The target is an antibiotic biosynthesis monooxygenase domain protein from Pirellulaceae, and the binder is a 77-residue helical miniprotein.

Target sequence: MVTEYTLLHVHPGFQKKFESTLPVALELITNASGYISHDVQRSVDDSSQYMLIVRWKSRADSCENFRTSGRLHKIKLLLHKFYEIYPVTHFYETVALEKPEPTPGEDQPTTLAGDK

Starting design: MKEEYKEIAKKFYKTYKEKIKKGGPEDRKNFELDLADFILDILGEYSKESKKEILKILEKMNAEELEKFLKELVELL

Predicted complex (target, then binder):
């Protein structure tokens, strides 16, 4: 699983029109093979900037399959007028982190400490 | 169609100058993938083989050559 982060710079004053148009483009994403989930976030520091977050089963689902389907082309034609620059995209994966071991006596099942 | 491609190309050029030229190698690689897809959109024919050929050309350009290519692409469209 990979997470695609796309930073969108929308022309100031066009935010509401962009937000009303974006769901049409999102249908092309949410119906694509390998799609898992998405979120759309607006920057609290600059209301003209948005982060589109899409989770895919693999990087190939975004970088190869989605692009081969013609869906990205349709999204470019639909949304380019809202962008100040072409969107910048980066891919991240979840890092498996070890959890600290529980402190004995706080989170133990009732049977664990008593057996010793 | 041509007007839309010219406008998209202008935004690729602006992104390159503002974000990619001064960015790291991974930023450049991702930008090249998007740019290659856009070139194939313009040509009206998409294949893995054609994309690989375009990517080979793009990756050999230094920072100044890619900037010039993007400027010329905007002017051509």
């Amino acid at each position: 699983m990979v997470t695609e982060y796309t930073l969108l710079h929308v022309h100031p004053g066009f935010q509401k029109k962009f937000e009303s148009t974006l769901p049409v483009a999102l249908e092309l994403i949410t119906n694509a093979s390998g799609y898992i989930s998405h979120d759309v976030q607006r920057s609290v520091d600059d209301s003209s900037q948005y982060m589109l977050i899409v989770r895919w089963k693999s990087r190939a689902d975004s970088c190869e399959n989605f692009r081969t389907s013609g869906r990205l082309h349709k999204i470019k034609l639909l949304l380019h007028k809202f962008y100040e620059i072409y969107p910048v995209t980066h891919f991240y994966e979840t890092v498996a982190l070890e959890k600290p071991e529980p402190t004995p006596g706080e989170d133990q099942p009732t049977t664990l400490a008593g057996d010793k | 169609m041509k007007e839309e491609y010219k406008e998209i190309a202008k935004k690729f050029y602006k992104t390159y100058k503002e974000k990619i030229k001064k960015g790291g190698p991974e930023d450049r690689k991702n930008f090249e993938l998007d740019l290659a897809d856009f070139i194939l959109d313009i040509l009206g024919e998409y294949s893995k083989e054609s994309k690989k050929e375009i990517l080979k050309i793009l990756e050999k350009m230094n920072a100044e050559e890619l900037e010039k290519f993007l400027k010329e692409l905007v002017e051509l469209l």

The binder's first helix lies along target His73, Leu77, His80 and the stretch from Tyr83 to Val88. Its second helix makes polar contacts with target Arg59, Arg67, His73, Lys76, Thr89 and His90. All structures and binding outcomes here are computer predictions, with none measured in the laboratory.

Each variant changes binder residues in the working design, meaning the best so far. Its changes carry forward only if it improves on that design.

## Variant 1

With leucine in place of both Glu7 and Ile8, would you call the binder stronger or weaker?

Result: Much weaker, by prediction. Ile8 rests against target His80, which Glu7 only grazes. The variant cannot be placed reliably, so its new contacts are unknown. The shape of the side chain at position 8 may matter, but the two changes cannot be separated.

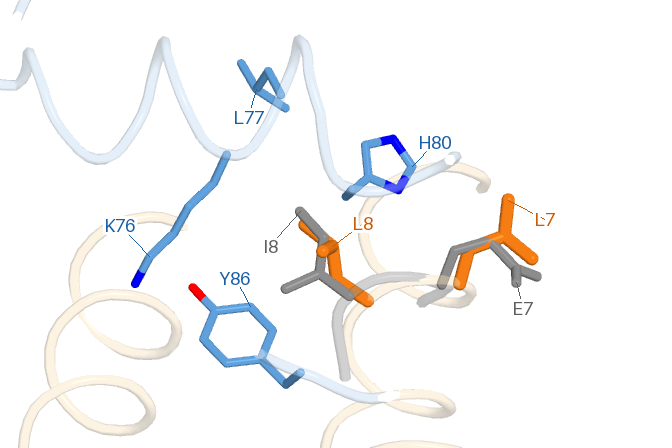
Leucine at binder positions 7 and 8 near target His80 and Tyr86, with old side chains gray, new ones orange and target residues blue. These views use one predicted model apiece and draw its polar contacts as dashes; the text counts only contacts that most of the models share.

## Variant 2

How does the interaction change with glutamate in place of Asp34, tyrosine in place of Asp37 and methionine in place of Phe38?

Result: Predicted binding is about the same. Glu34 trades contact with target Tyr86 for a salt bridge to Arg67 and a hydrogen bond to Thr89. Tyr37 gives up the aspartate's bridge to Arg67 but lies against target Arg67 and Leu72 and bonds to the Cys63 backbone. Position 38 still only brushes target Lys76. Gains and losses, here and elsewhere, seem to cancel.

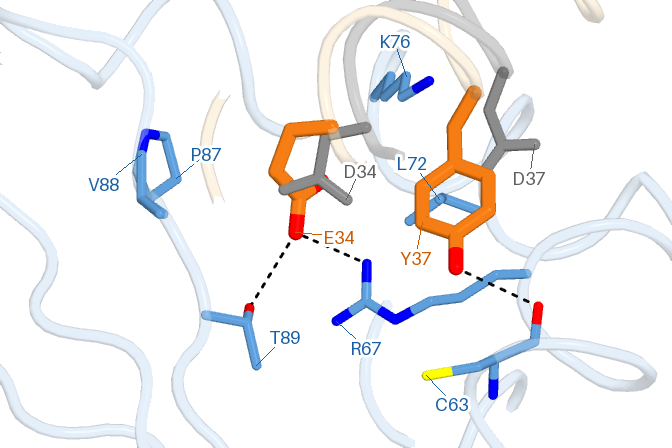
Binder Glu34 and Tyr37 with target Cys63, Arg67, Leu72 and Thr89.

## Variant 3

Is it bad news for binding to put asparagine in place of Glu18, glutamate in place of Lys19 and proline in place of Asp27?

Result: Yes, predicted binding suffers. Glu18 grazes target Ile85, Lys19 leans on Ile85 and Val88, and Asp27 hydrogen-bonds to His90. No dependable pose emerges. Proline cannot make that side-chain bond, and glutamate offers less hydrocarbon than lysine, so either could contribute.

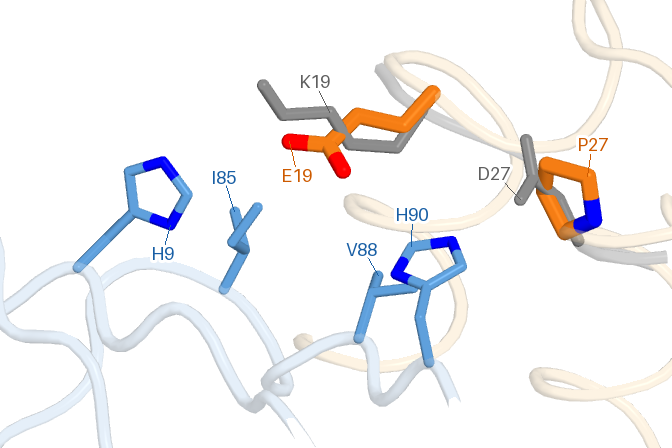
Binder Glu19 and Pro27 with target Ile85, Val88 and His90.

## Variant 4

Would you expect methionine in place of Leu33 to destabilise the complex?

Result: No, predicted stability stays about the same. Leu33 has no consistent target contact, whereas the longer methionine reaches target Cys63. That extra touch apparently adds little, and leucine stays.

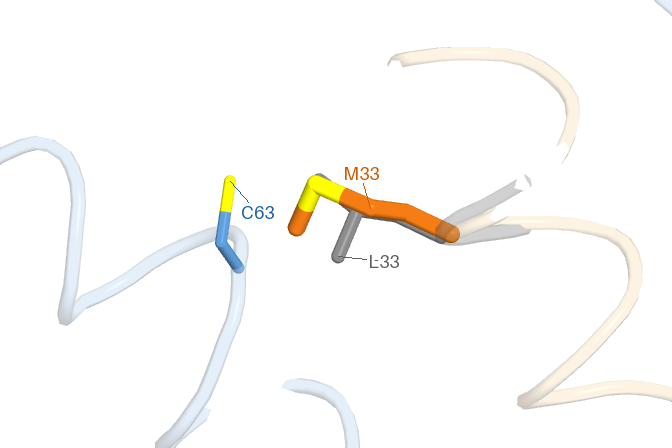
Binder Met33 with target Cys63.

## Variant 5

Will the target be bound less tightly with glutamine in place of Phe12?

Result: Yes, less tightly in the prediction. Phe12 sits against target Tyr86, one aromatic ring meeting another. The variant's placement is uncertain, but a flexible polar amide is probably a poor substitute for that nonpolar face.

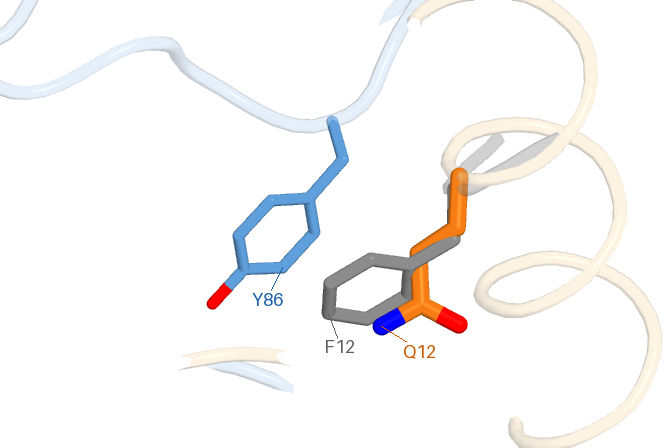
Binder Gln12, laid onto the working design's pose, with target Tyr86.

## Variant 6

What does tyrosine in place of Phe12 do to the interaction?

Result: It loosens the modelled interaction, and no reliable pose is found. Tyrosine keeps the ring that meets target Tyr86 and adds only a hydroxyl. Aromatic character alone therefore seems insufficient; the site may lack room or a bonding partner for a polar tip.

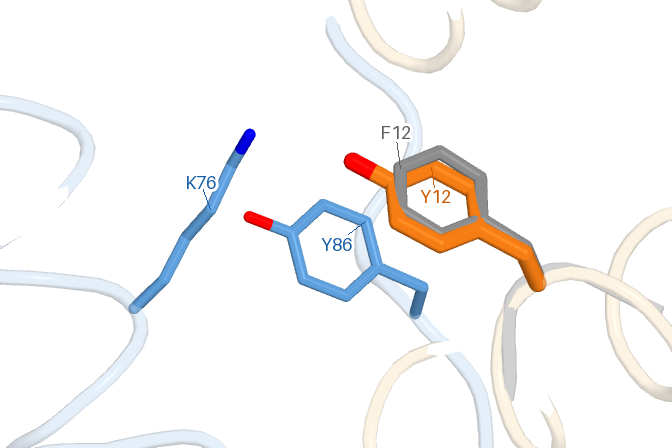
Binder Tyr12 with target Lys76 and Tyr86.

## Variant 7

With arginine in place of Lys14 and leucine in place of Asp37, is the binder stronger or weaker?

Result: Predicted to be far weaker, with no trustworthy placement. Lys14 lies against target Ile85, and Asp37 forms a salt bridge with target Arg67. Leucine cannot pair with that charge, but Variant 2 tolerates a neutral residue here, so the bulkier arginine at position 14 is also suspect.

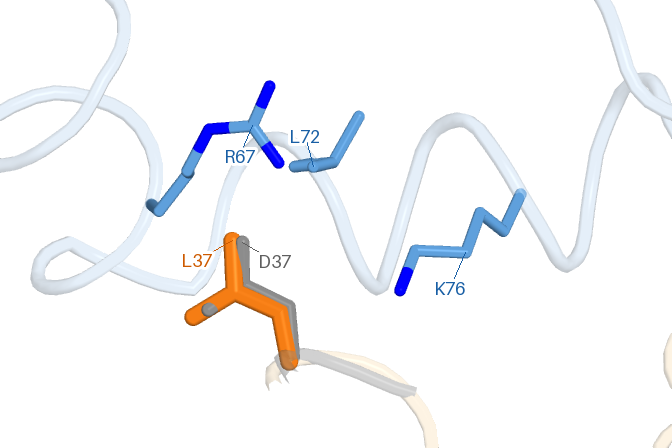
Binder Leu37, laid onto the working design's pose, with target Arg67, Leu72 and Lys76.

## Variant 8

How is the interaction altered by aspartate in place of Glu4 and serine in place of Asp27?

Result: The predicted interaction is enhanced, and this becomes the working design. Asp4 keeps the contact with target Leu77 and adds contact and a hydrogen bond with His80, against which binder Glu7 now also settles. Ser27 only skims target His90, where aspartate made a hydrogen bond. The closer fit around His80 is a plausible cause, though neither change is tried alone.

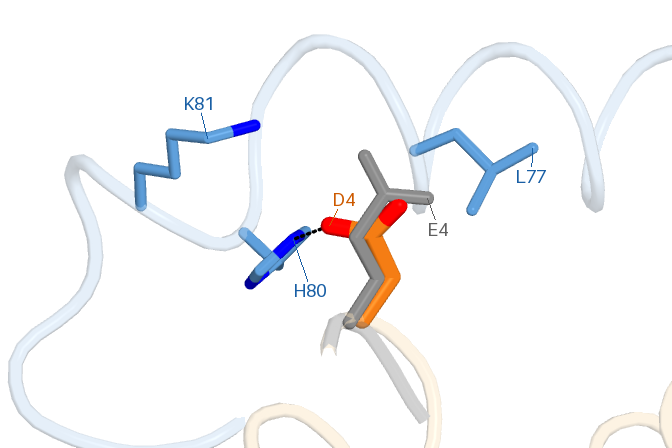
Binder Asp4 with target Leu77, His80 and Lys81.

## Variant 9

Is isoleucine in place of Tyr5, with arginine in place of Lys14 and glutamate in place of Thr15, bad news for binding?

Result: Yes, predicted binding suffers badly, and the new contacts cannot be established. Tyr5 rests on target His73, Lys14 on Ile85, and Thr15 bonds to the Tyr86 backbone. Losing the ring could hurt, as could crowding Ile85 and Tyr86 with larger charged groups.

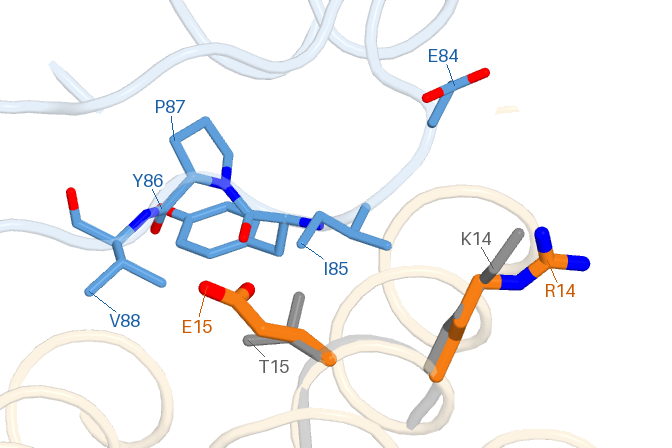
Binder Arg14 and Glu15, laid onto the working design's pose, with target Glu84 through Val88.

## Variant 10

Would you expect alanine in place of Thr15 to destabilise the complex?

Result: No, the complex is predicted to be stabilised, and the change is kept. The hydrogen bond to the target Tyr86 backbone disappears, but alanine's methyl group nestles against Ile85 and Tyr86. A snug nonpolar fit seems worth more than that bond, and alanine also suits a helix better than threonine does.

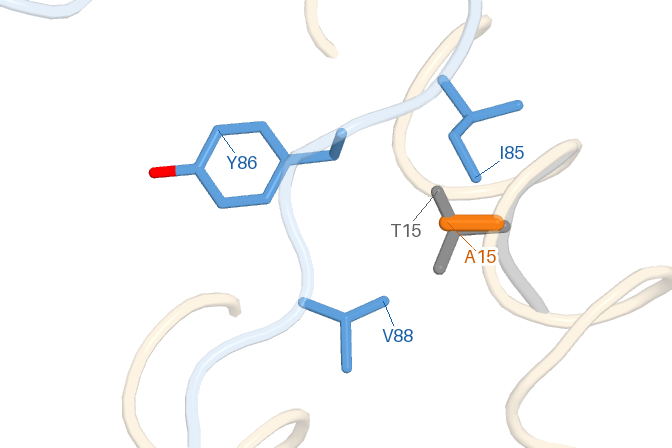
Binder Ala15 with target Ile85, Tyr86 and Val88.

## Variant 11

Will the target be held less tightly with isoleucine in place of Lys51?

Result: No, more tightly by prediction, so Ile51 joins the working design. Lys51, on the third helix, bonds to the target Cys63 backbone but brings a positive charge close to Arg67. Isoleucine makes no lasting target contact, which suggests that relief of repulsion is the benefit. Binder Leu33 now meets Arg67, Asp37 moves its salt bridge from Arg67 to target Lys76, and Glu7 eases off His80.

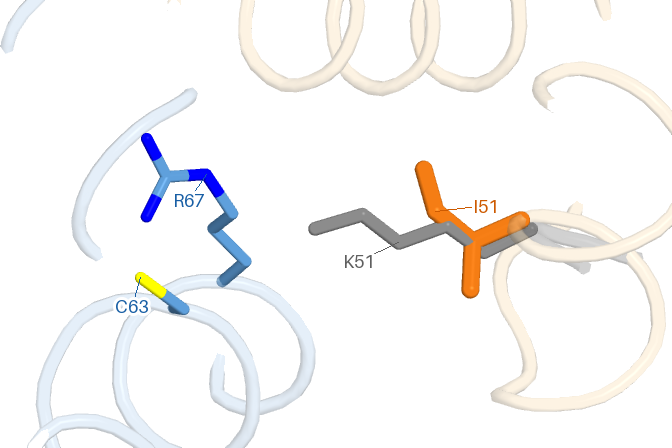
Binder Ile51 with target Cys63 and Arg67.

## Variant 12

What does lysine in place of Phe12 do to the interaction?

Result: It greatly loosens the predicted interaction, leaving no credible pose. The ring against target Tyr86 gives way to a charged chain, which is probably costly to shield from water at this nonpolar contact.

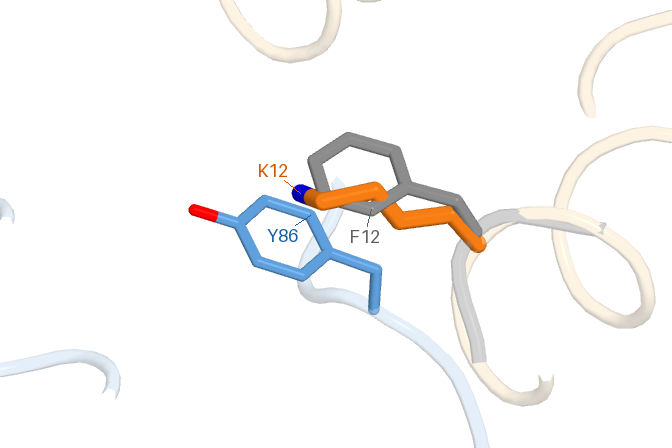
Binder Lys12, laid onto the working design's pose, with target Tyr86.

## Variant 13

With serine in place of Met1, leucine in place of Glu18 and asparagine in place of Asp37, is the binder stronger or weaker?

Result: Stronger, as modelled, and all three changes carry forward. Ser1 loses methionine's contact with target Leu77, and position 18 still only brushes Ile85. Asp37 lay against target Arg67 and formed a salt bridge with Lys76; Asn37 hydrogen-bonds to Lys76 and the Arg67 backbone and touches Leu72. Binder Asn30 also gains contact with target Thr89. An amide can both donate and accept hydrogen bonds, which may suit position 37, although its share of the gain is not isolated.

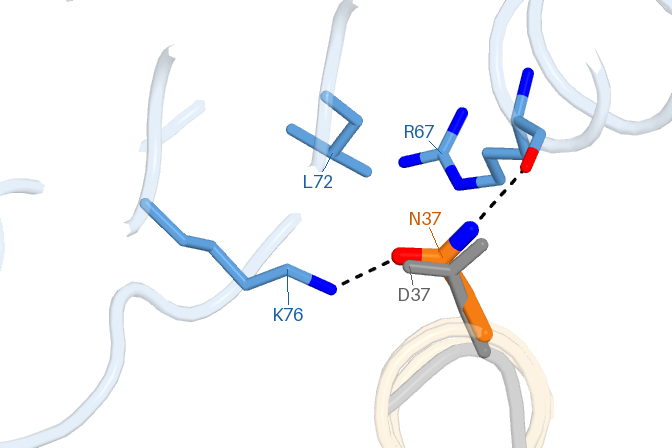
Binder Asn37 with target Arg67, Leu72 and Lys76.

## Variant 14

How does valine in place of both Ile8 and Phe12 alter the interaction?

Result: The predicted interaction is sharply diminished. Both valines still reach target Tyr86, and Val8 keeps His80, but isoleucine's contact with Lys76 is gone. Binder Asp4 also loses target Leu77 and its bond to His80, while Tyr5 leaves His73. The smaller side chains probably underfill the interface and unseat the start of the helix.

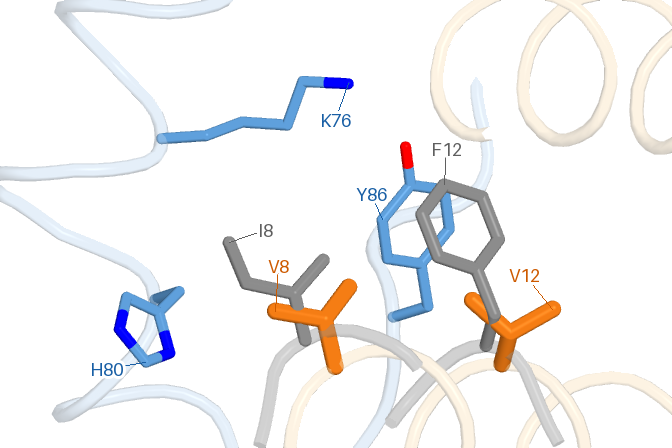
Binder Val8 and Val12 with target Lys76, His80 and Tyr86.

## Variant 15

Is glutamate in place of Phe38 bad news for binding?

Result: Yes, predicted binding suffers heavily. Phe38 hardly meets target Lys76, whereas glutamate forms a salt bridge with it and a hydrogen bond with His73. Yet the binder shifts, breaking contacts of Ile8, Ser27 and Asn30 with target Tyr86, His90 and Thr89, respectively. The local bonds apparently cost the wider fit, and a nonpolar side chain here may help support the binder's own helices.

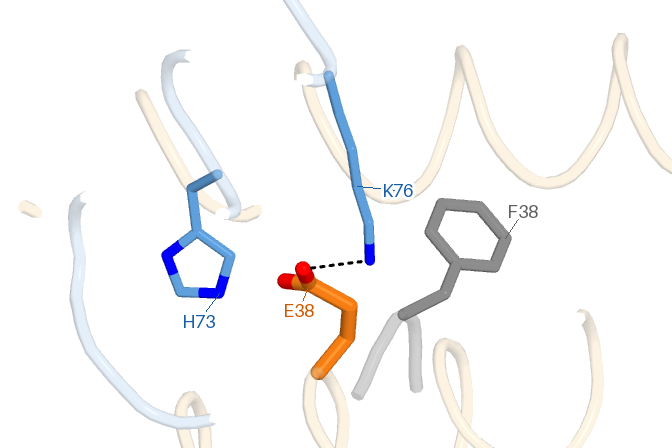
Binder Glu38 with target His73 and Lys76.

## Variant 16

Would you expect valine in place of Glu7, methionine in place of Lys11 and arginine in place of Lys14 to destabilise the complex?

Result: Yes, severely, according to the prediction, and the pose is unresolved. Glu7 contacts target His80 and Lys14 contacts Ile85. Lys11 lies along target Tyr83, Ile85 and Tyr86, and its side chain bonds to the backbone of His80 and Tyr83. Methionine lacks the amino group for those bonds, a likely cost. However, Arg14 also appears in the much weaker predictions for Variants 7 and 9.

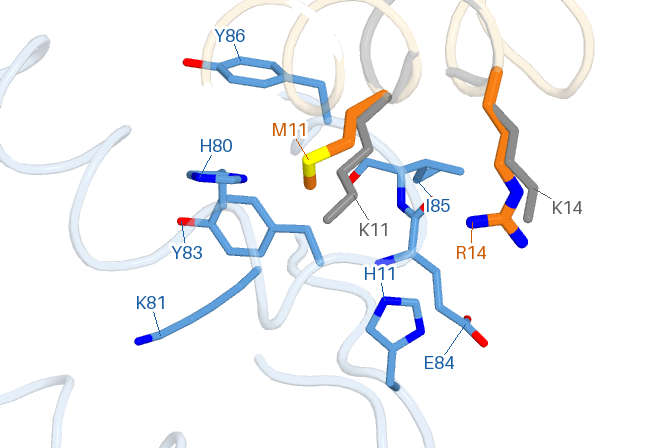
Binder Met11 and Arg14, laid onto the working design's pose, with target His80, Tyr83, Ile85 and Tyr86.

## Variant 17

Will the target be bound less tightly with methionine in place of Lys11, tyrosine in place of Phe12 and glycine in place of Asn30?

Result: Yes, far less tightly by prediction, with no settled placement. Asn30 bonds to target Arg59 and the Thr89 backbone and lies against Phe91; glycine has no side chain to do this. Lys11's amino group is also lost, and Tyr12 is unfavorable by itself in Variant 6. All three may contribute.

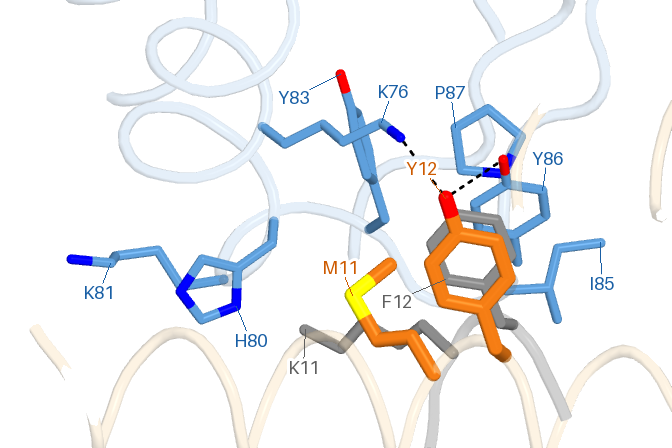
Binder Met11 and Tyr12 with target His80, Tyr83, Ile85 and Tyr86.

## Variant 18

What does aspartate in place of Phe12 do to the interaction?

Result: It loosens the predicted interaction drastically, and the binder cannot be positioned with confidence. A short carboxylate offers target Tyr86 little nonpolar surface. Since lysine fares similarly, charge of either sign seems unwelcome here.

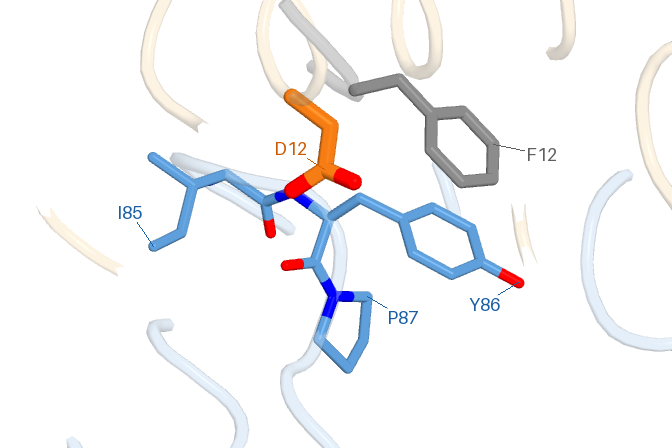
Binder Asp12, laid onto the working design's pose, with target Ile85, Tyr86 and Pro87.

## Variant 19

With phenylalanine in place of Tyr5, would you call the binder stronger or weaker?

Result: Neither; predicted binding is comparable, and tyrosine stays. Both rings rest against target His73, so the hydroxyl appears dispensable at this position.

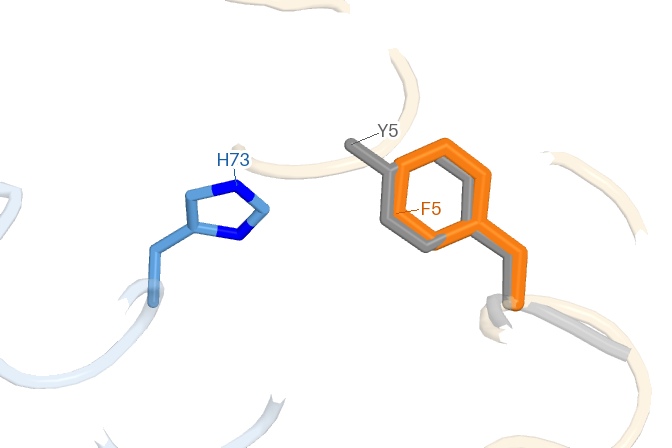
Binder Phe5 with target His73.

## What this target wants

The best design overall is Variant 13, which includes the changes from Variants 8, 10 and 11. It has a confidently modelled interface and far better predicted binding than the starting design.

Final design: SKEDYKEIAKKFYKAYKLKIKKGGPESRKNFELDLANFILDILGEYSKESIKEILKILEKMNAEELEKFLKELVELL

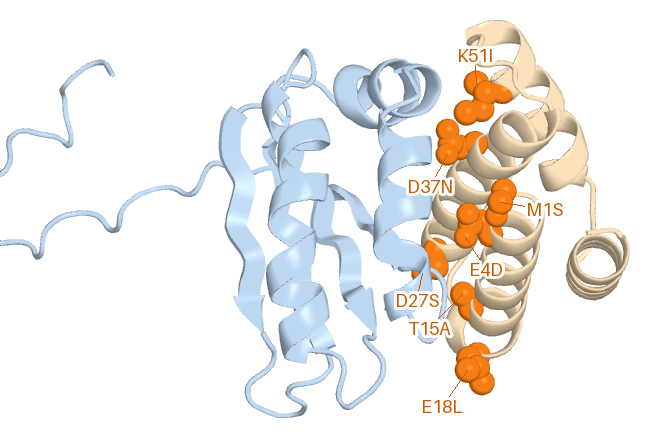
The whole final complex, with the target pale blue, the binder pale orange and side chains that differ from the start as orange spheres.

The predictions favor a close nonpolar fit around target Ile85 and Tyr86. The clearest preferences are for phenylalanine at binder position 12, where every replacement tried alone fares worse, and for a small alanine at 15. Ile8 and Lys11 also appear to carry this face, the lysine bonding to the target backbone, though neither is changed alone. Nearby, Asp4 bonds to target His80, and either tyrosine or phenylalanine at position 5 serves against His73.

On the second helix, the favored design uses polar side chains: Asn30 at target Arg59 and Thr89, Asp34 at Arg67, Asn37 at the Arg67 backbone and Lys76, and Asp41 at His73 and Lys76. These roles rest on modelled contacts and, at most, on combined changes. At position 51, uncharged isoleucine is preferred to lysine.

The predictions argue against polar or charged groups at position 12, shrinking positions 8 and 12 together, glutamate at 38, and a positive charge at 51 beside target Arg67. Arginine at 14 is suspect but never isolated. They favor a new hydrogen bond or salt bridge only when the surrounding fit survives.